Q: The target is peptide methionine sulfoxide reductase MsrA from Ralstonia nicotianae: MQESTMTERQALETAVLGGGCFWCTEAVFQQVQGVHSVVSGYAGGHLERPTYRAVCGGDTGHAEVVRVEFDPAVIPYREILDIFFATHDPTTLERQGNDIGPQYRSAVFAQSPEQFAEAGATIRALSAANVFDAPIVTEVVDASGGKVPFWQAEDEHQNYFRDHPAQGYCAFVISPKVAKFRERFAHRLQA

The starting minibinder is: QITPKEQMRFDAKQFIEYLKKAKEKGIELSEDYDPVEEFREFLDMKFPGYPEEVDEVIEEFKKLI

A: All structures and binding effects here are computed rather than measured, so they may be mistaken.

Q: Binder A22, in helix 1, has no steady contact with the target. What's the predicted binding verdict on A22K?

A: Indifferent: no real change. The lysine doesn't engage the target either, which may be why, though a few contacts shift elsewhere.

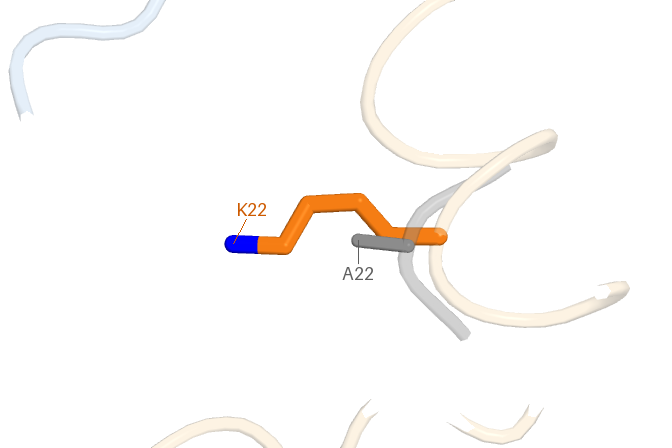
A22K is shown with the old side chain gray and the new one orange; target residues, otherwise blue, are too distant to appear. In every panel, a dashed line is a polar contact in that particular model; the description keeps to bonds found in a majority of the models.

Q: Binder M45, in helix 2, rests against target W23, E156, H157 and Y160. Would M45F be a gain or a loss for binding?

A: Neither one, as modelled. Phenylalanine meets the same four residues, so it seems an even replacement on this largely aromatic patch.

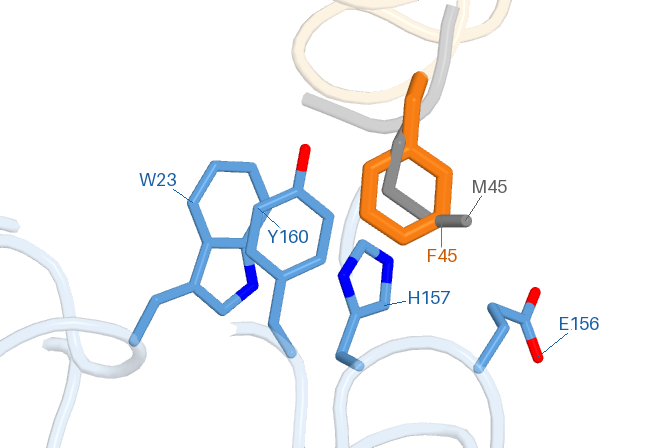
M45F is shown with target W23, E156, H157 and Y160.

Q: At that same patch, does M45W reduce the binder's affinity?

A: Yes, it reduces the predicted affinity. Tryptophan may be too bulky, but its placement is uncertain, so that is a guess.

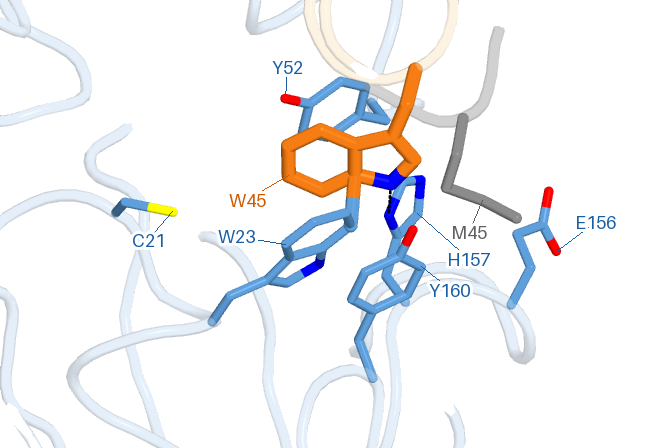
M45W is shown with target C21, W23, Y52, E156, H157 and Y160.

Q: Binder Q1, in the opening loop, hydrogen-bonds to the backbone of target G57. With Q1R, would the binder hold on more firmly?

A: No, it is expected to hold about as firmly as before. The arginine can't be placed reliably, so contacts offer no explanation.

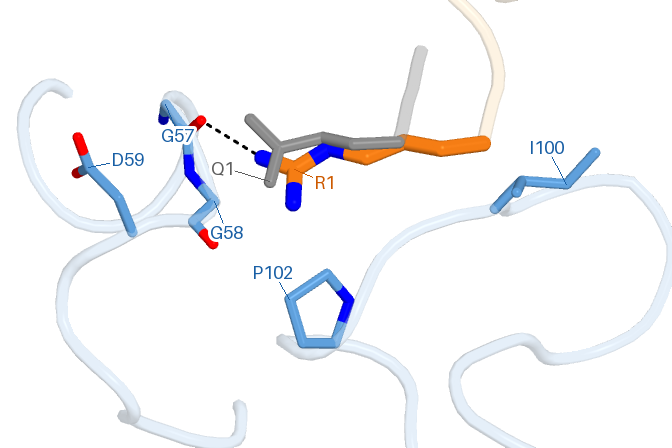
Q1R is shown with target G57, G58, D59, I100 and P102.

Q: In binder helix 1, Q7 touches target D99 and hydrogen-bonds to the backbone of N98 and I100, while K21 lies against target F172. Binder loop residue F47 touches target C56. What's the verdict on Q7N, K21I and F47L together?

A: No real change in predicted binding. None of the new side chains has a trustworthy position, so little can be inferred. The starting sequence remains the best design so far.

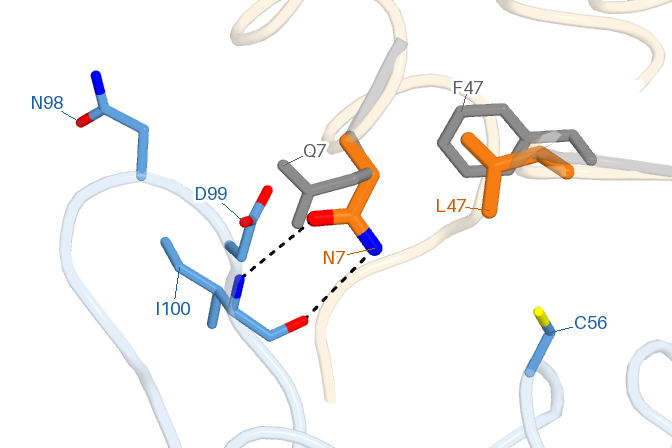
Q7N and F47L are shown with target C56, N98, D99 and I100.

Q: Would Q1S, Q7K and K21W, which alter those contacts with target G57, N98 to I100, and F172, be a gain or a loss?

A: A large predicted gain, making this the best design so far. Binder S1 has no steady partner, K7 lies along target I100 and hydrogen-bonds to its backbone, and binder W21 meets target F172. A positive charge near target D99 could help, as could pairing two aromatic rings, but no single substitution can take the credit.

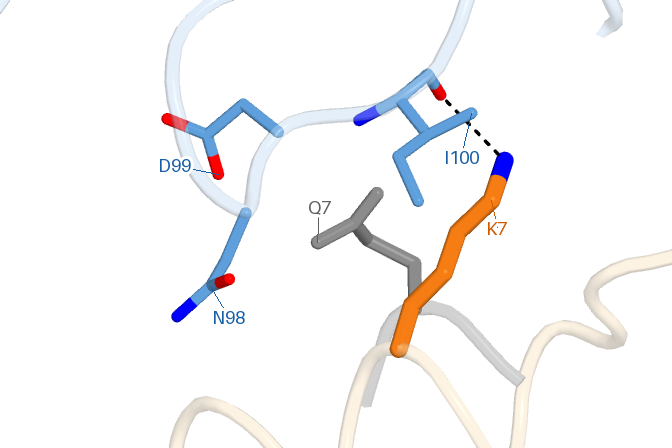
Q7K is shown with target N98, D99 and I100.

Q: Binder F10, in helix 1, now touches target N98 and I100. Binder W21 meets target F172, and binder M45 meets target W23, E156 and H157. Does combining F10L, W21I and M45L reduce affinity?

A: No, it leaves computed affinity about as is, and the mutant isn't kept. Binder L10 retains only target N98, and I21 loses target F172, while L45 adds target Y160. These changes may offset one another, or each may matter little.

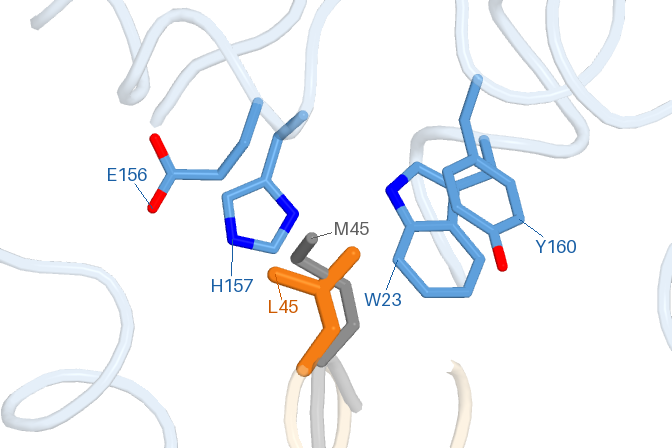
M45L is shown with target W23, E156, H157 and Y160.

Q: Binder D11, in helix 1, sits near the similarly charged target D99, and E38, in helix 2, grazes target Q167. With D11F and E38D, plus M45L at the target's W23 patch, would the binder hold on more firmly?

A: Yes, more firmly in the prediction, and all three carry forward. Binder F11 packs against target N98, D99 and Y169. Binder D38 hydrogen-bonds to target Q167 and the G168 backbone, and L45 touches target W23, H157 and Y160. Trading charge repulsion for packing is a plausible reason, though this mutant doesn't separate the three effects.

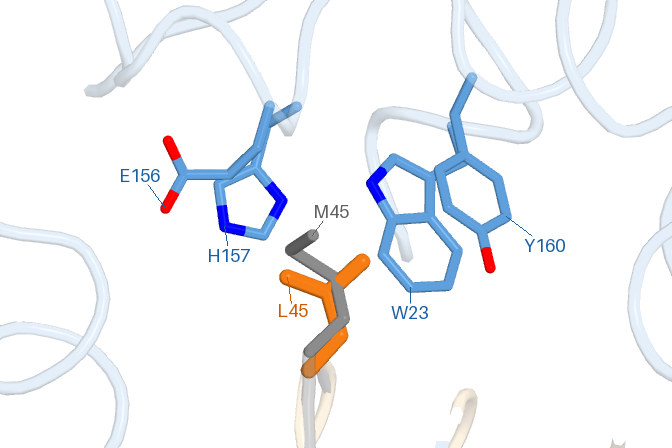
M45L is shown beside target W23, E156, H157 and Y160.

Q: Binder E41, in helix 2, has no lasting target contact. What's the verdict on E41D?

A: Favorable: stronger predicted binding, so it joins the best design so far. The shorter aspartate has no lasting contact either, leaving the gain unexplained.

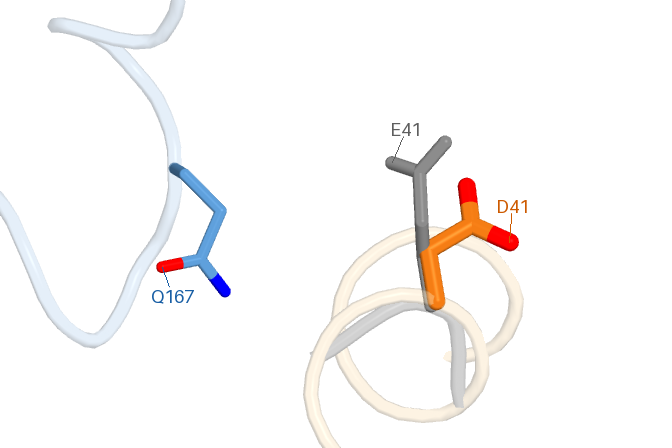
E41D is shown with target Q167.

Q: Binder F11 covers target N98, D99 and Y169. Would F11N be a gain or a loss?

A: A predicted loss. Asparagine only brushes target Y169, and binder K7 and F10 stop packing against target I100. The ring probably fills space that a small polar group can't, and may steady its neighbors.

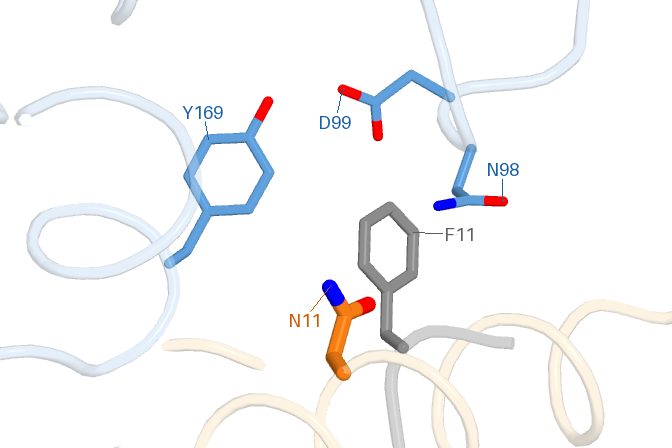
F11N is shown with target N98, D99 and Y169.

Q: Binder F10 leans on target N98 and I100. Does F10L alone reduce affinity?

A: No, it raises modelled affinity, and it is kept. Leucine retains target N98 and gives up I100, so the contacts don't explain the improvement. The earlier mutant containing F10L has different substitutions around it, which may hide the benefit.

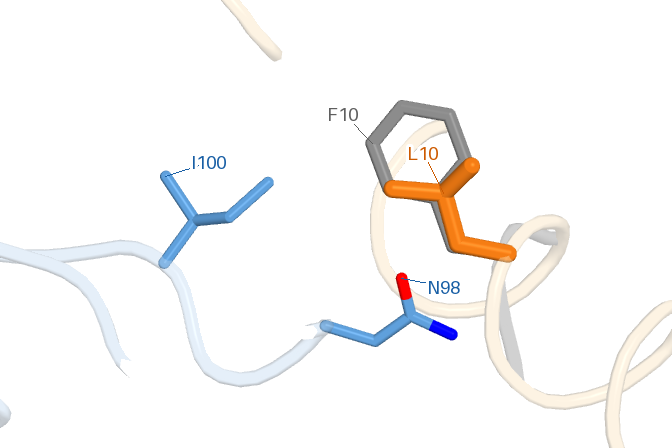
F10L is shown with target N98 and I100.

Q: Binder F15, in helix 1, sits against target G168. Would F15Y give a firmer hold?

A: No, the expected hold is about the same. Tyrosine adds packing with target F172 and hydrogen bonds to Q167 and the Y169 backbone. However, binder D38 loses its hydrogen bond to target Q167, so the additions may amount to a trade.

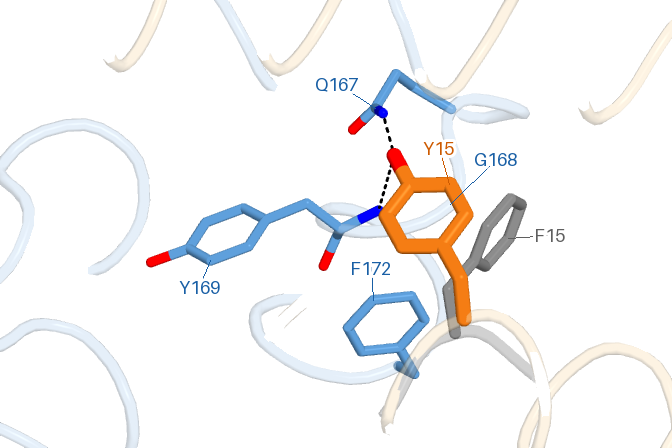
F15Y is shown with target Q167, G168, Y169 and F172.

Q: Binder Y33, in a loop, only skims target A166 and G168. What's the verdict on Y33K?

A: Indifferent: predicted binding hardly moves. Lysine finds no steady partner, suggesting that the tyrosine's glancing contact contributes little.

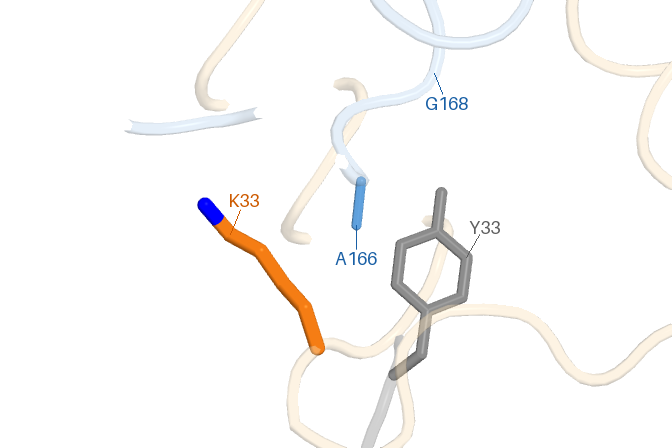
Y33K is shown with target A166 and G168.

Q: Binder Y18, in helix 1, rests on target A171 and F172. Would Y18W be a gain or a loss?

A: Neither, by prediction. Tryptophan keeps both contacts and reaches target G168, while binder L10 slips off target N98. Either aromatic side chain seems able to cover this nonpolar surface.

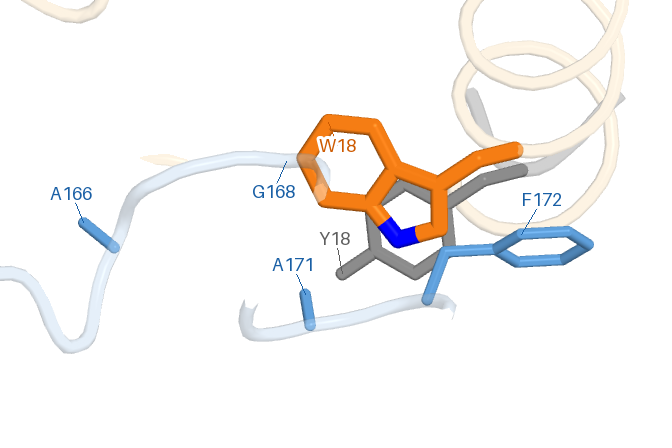
Y18W is shown with target A166, G168, A171 and F172.

Q: Binder Q14, in helix 1, hydrogen-bonds to target N98 and touches F172. Does Q14S reduce affinity?

A: No, computed affinity stays about level. Serine preserves both interactions, which probably explains why the shorter side chain is tolerated.

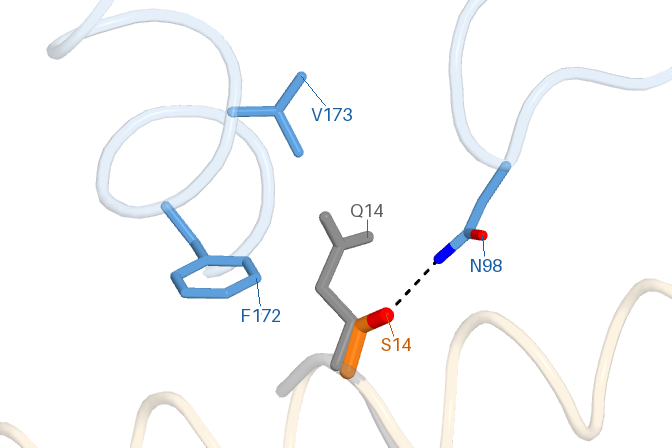
Q14S is shown with target N98, F172 and V173.

Q: Binder K7 engages target I100, and F11 covers target N98, D99 and Y169. Binder K46, in helix 2, touches target W23 and forms a salt bridge with D99. With K7M, F11S and K46Y, would the binder hold on more firmly?

A: No, far less firmly, as modelled. Binder M7 touches target D99 and I100 without the backbone hydrogen bond, and S11 has no steady contact. Binder Y46 packs against target C21, W23 and D99 and hydrogen-bonds with D99 and Y52, but the salt bridge is gone. Given F11N, losing the ring probably contributes, while the cost of removing either lysine isn't isolated.

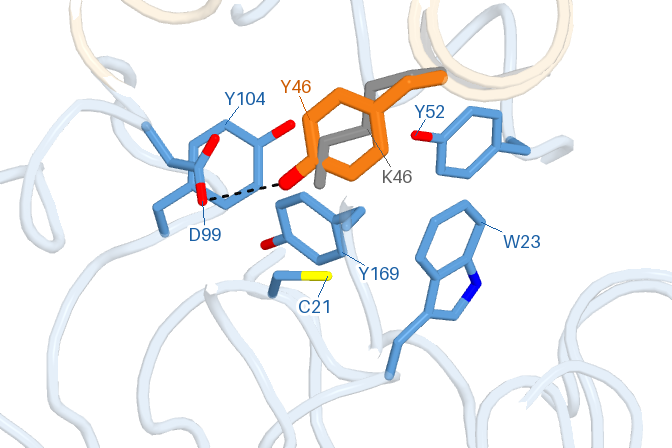
K46Y is shown with target C21, W23, Y52, D99, Y104 and Y169.

Q: What's the verdict on F11K alone, replacing the ring that lies on target N98, D99 and Y169?

A: Unfavorable: much weaker predicted binding. Lysine forms a salt bridge with target D99 and a hydrogen bond to the N98 backbone, but loses Y169. Those polar bonds apparently can't replace the ring's packing, perhaps because drawing a charge out of water is costly.

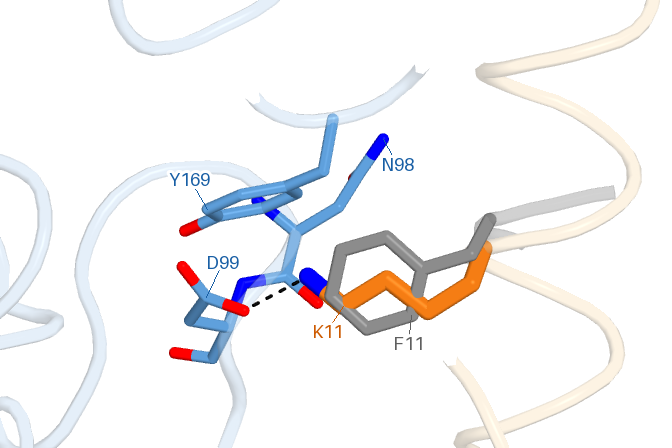
F11K is shown with target N98, D99 and Y169.

Q: In the best design so far, binder K7 touches target I100 and bonds to its backbone, while binder W21 and A22 currently lack steady target contacts. Would K7N, W21I and A22K be a gain or a loss?

A: Neither one is predicted, so they aren't kept. Binder N7 still touches target I100 and hydrogen-bonds to the N98 backbone instead, while binder I21 and K22 stay unengaged. One backbone bond plausibly stands in for the other.

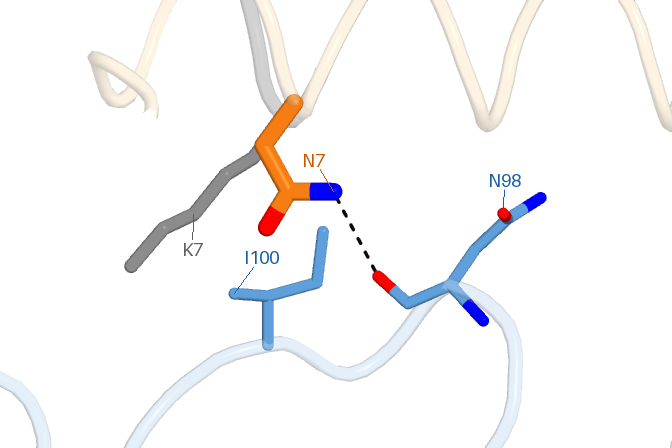
K7N is shown with target N98 and I100.

Q: Which design is best overall?

A: The one carrying Q1S, Q7K, F10L, D11F, K21W, E38D, E41D and M45L. It is predicted to bind far better than the start, and its interface is modelled with confidence.

Its sequence is: SITPKEKMRLFAKQFIEYLKWAKEKGIELSEDYDPVEDFRDFLDLKFPGYPEEVDEVIEEFKKLI

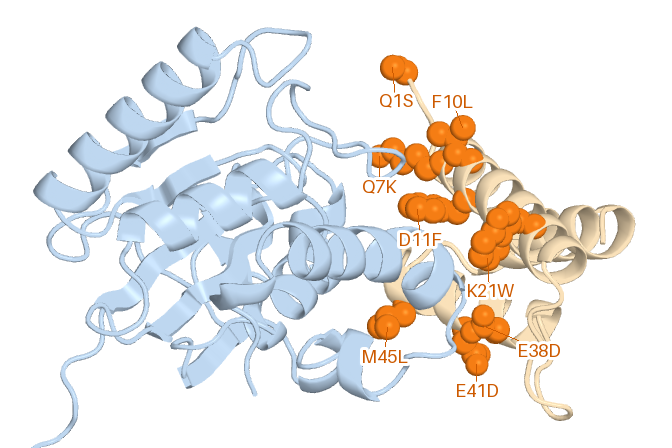
The whole complex is shown with the target pale blue, the binder pale orange and side chains that differ from the start as orange spheres.

Q: What does this target want from a binder?

A: The predictions most clearly favor phenylalanine at binder position 11, against target N98, D99 and Y169. Next to it, they prefer leucine to phenylalanine at 10. Binder positions 7 and 14 accommodate hydrogen-bonding side chains of different lengths facing target N98 to I100, while 15 and 18 accept either aromatic residue tried against target G168 to F172.

In binder helix 2, the favored design has aspartate at 38 bonding to target Q167 and G168, phenylalanine at 42 and leucine at 45 around target W23, and lysine at 46 pairing with target D99, though none of these residues is tested alone. Aspartate at binder 41 is also favored, for no visible reason.

The predictions argue against asparagine or lysine at binder position 11, probably serine there too, and, with less structural certainty, tryptophan at 45. They also caution against adding contacts for their own sake, since extra hydrogen bonds or a new salt bridge need not improve predicted binding.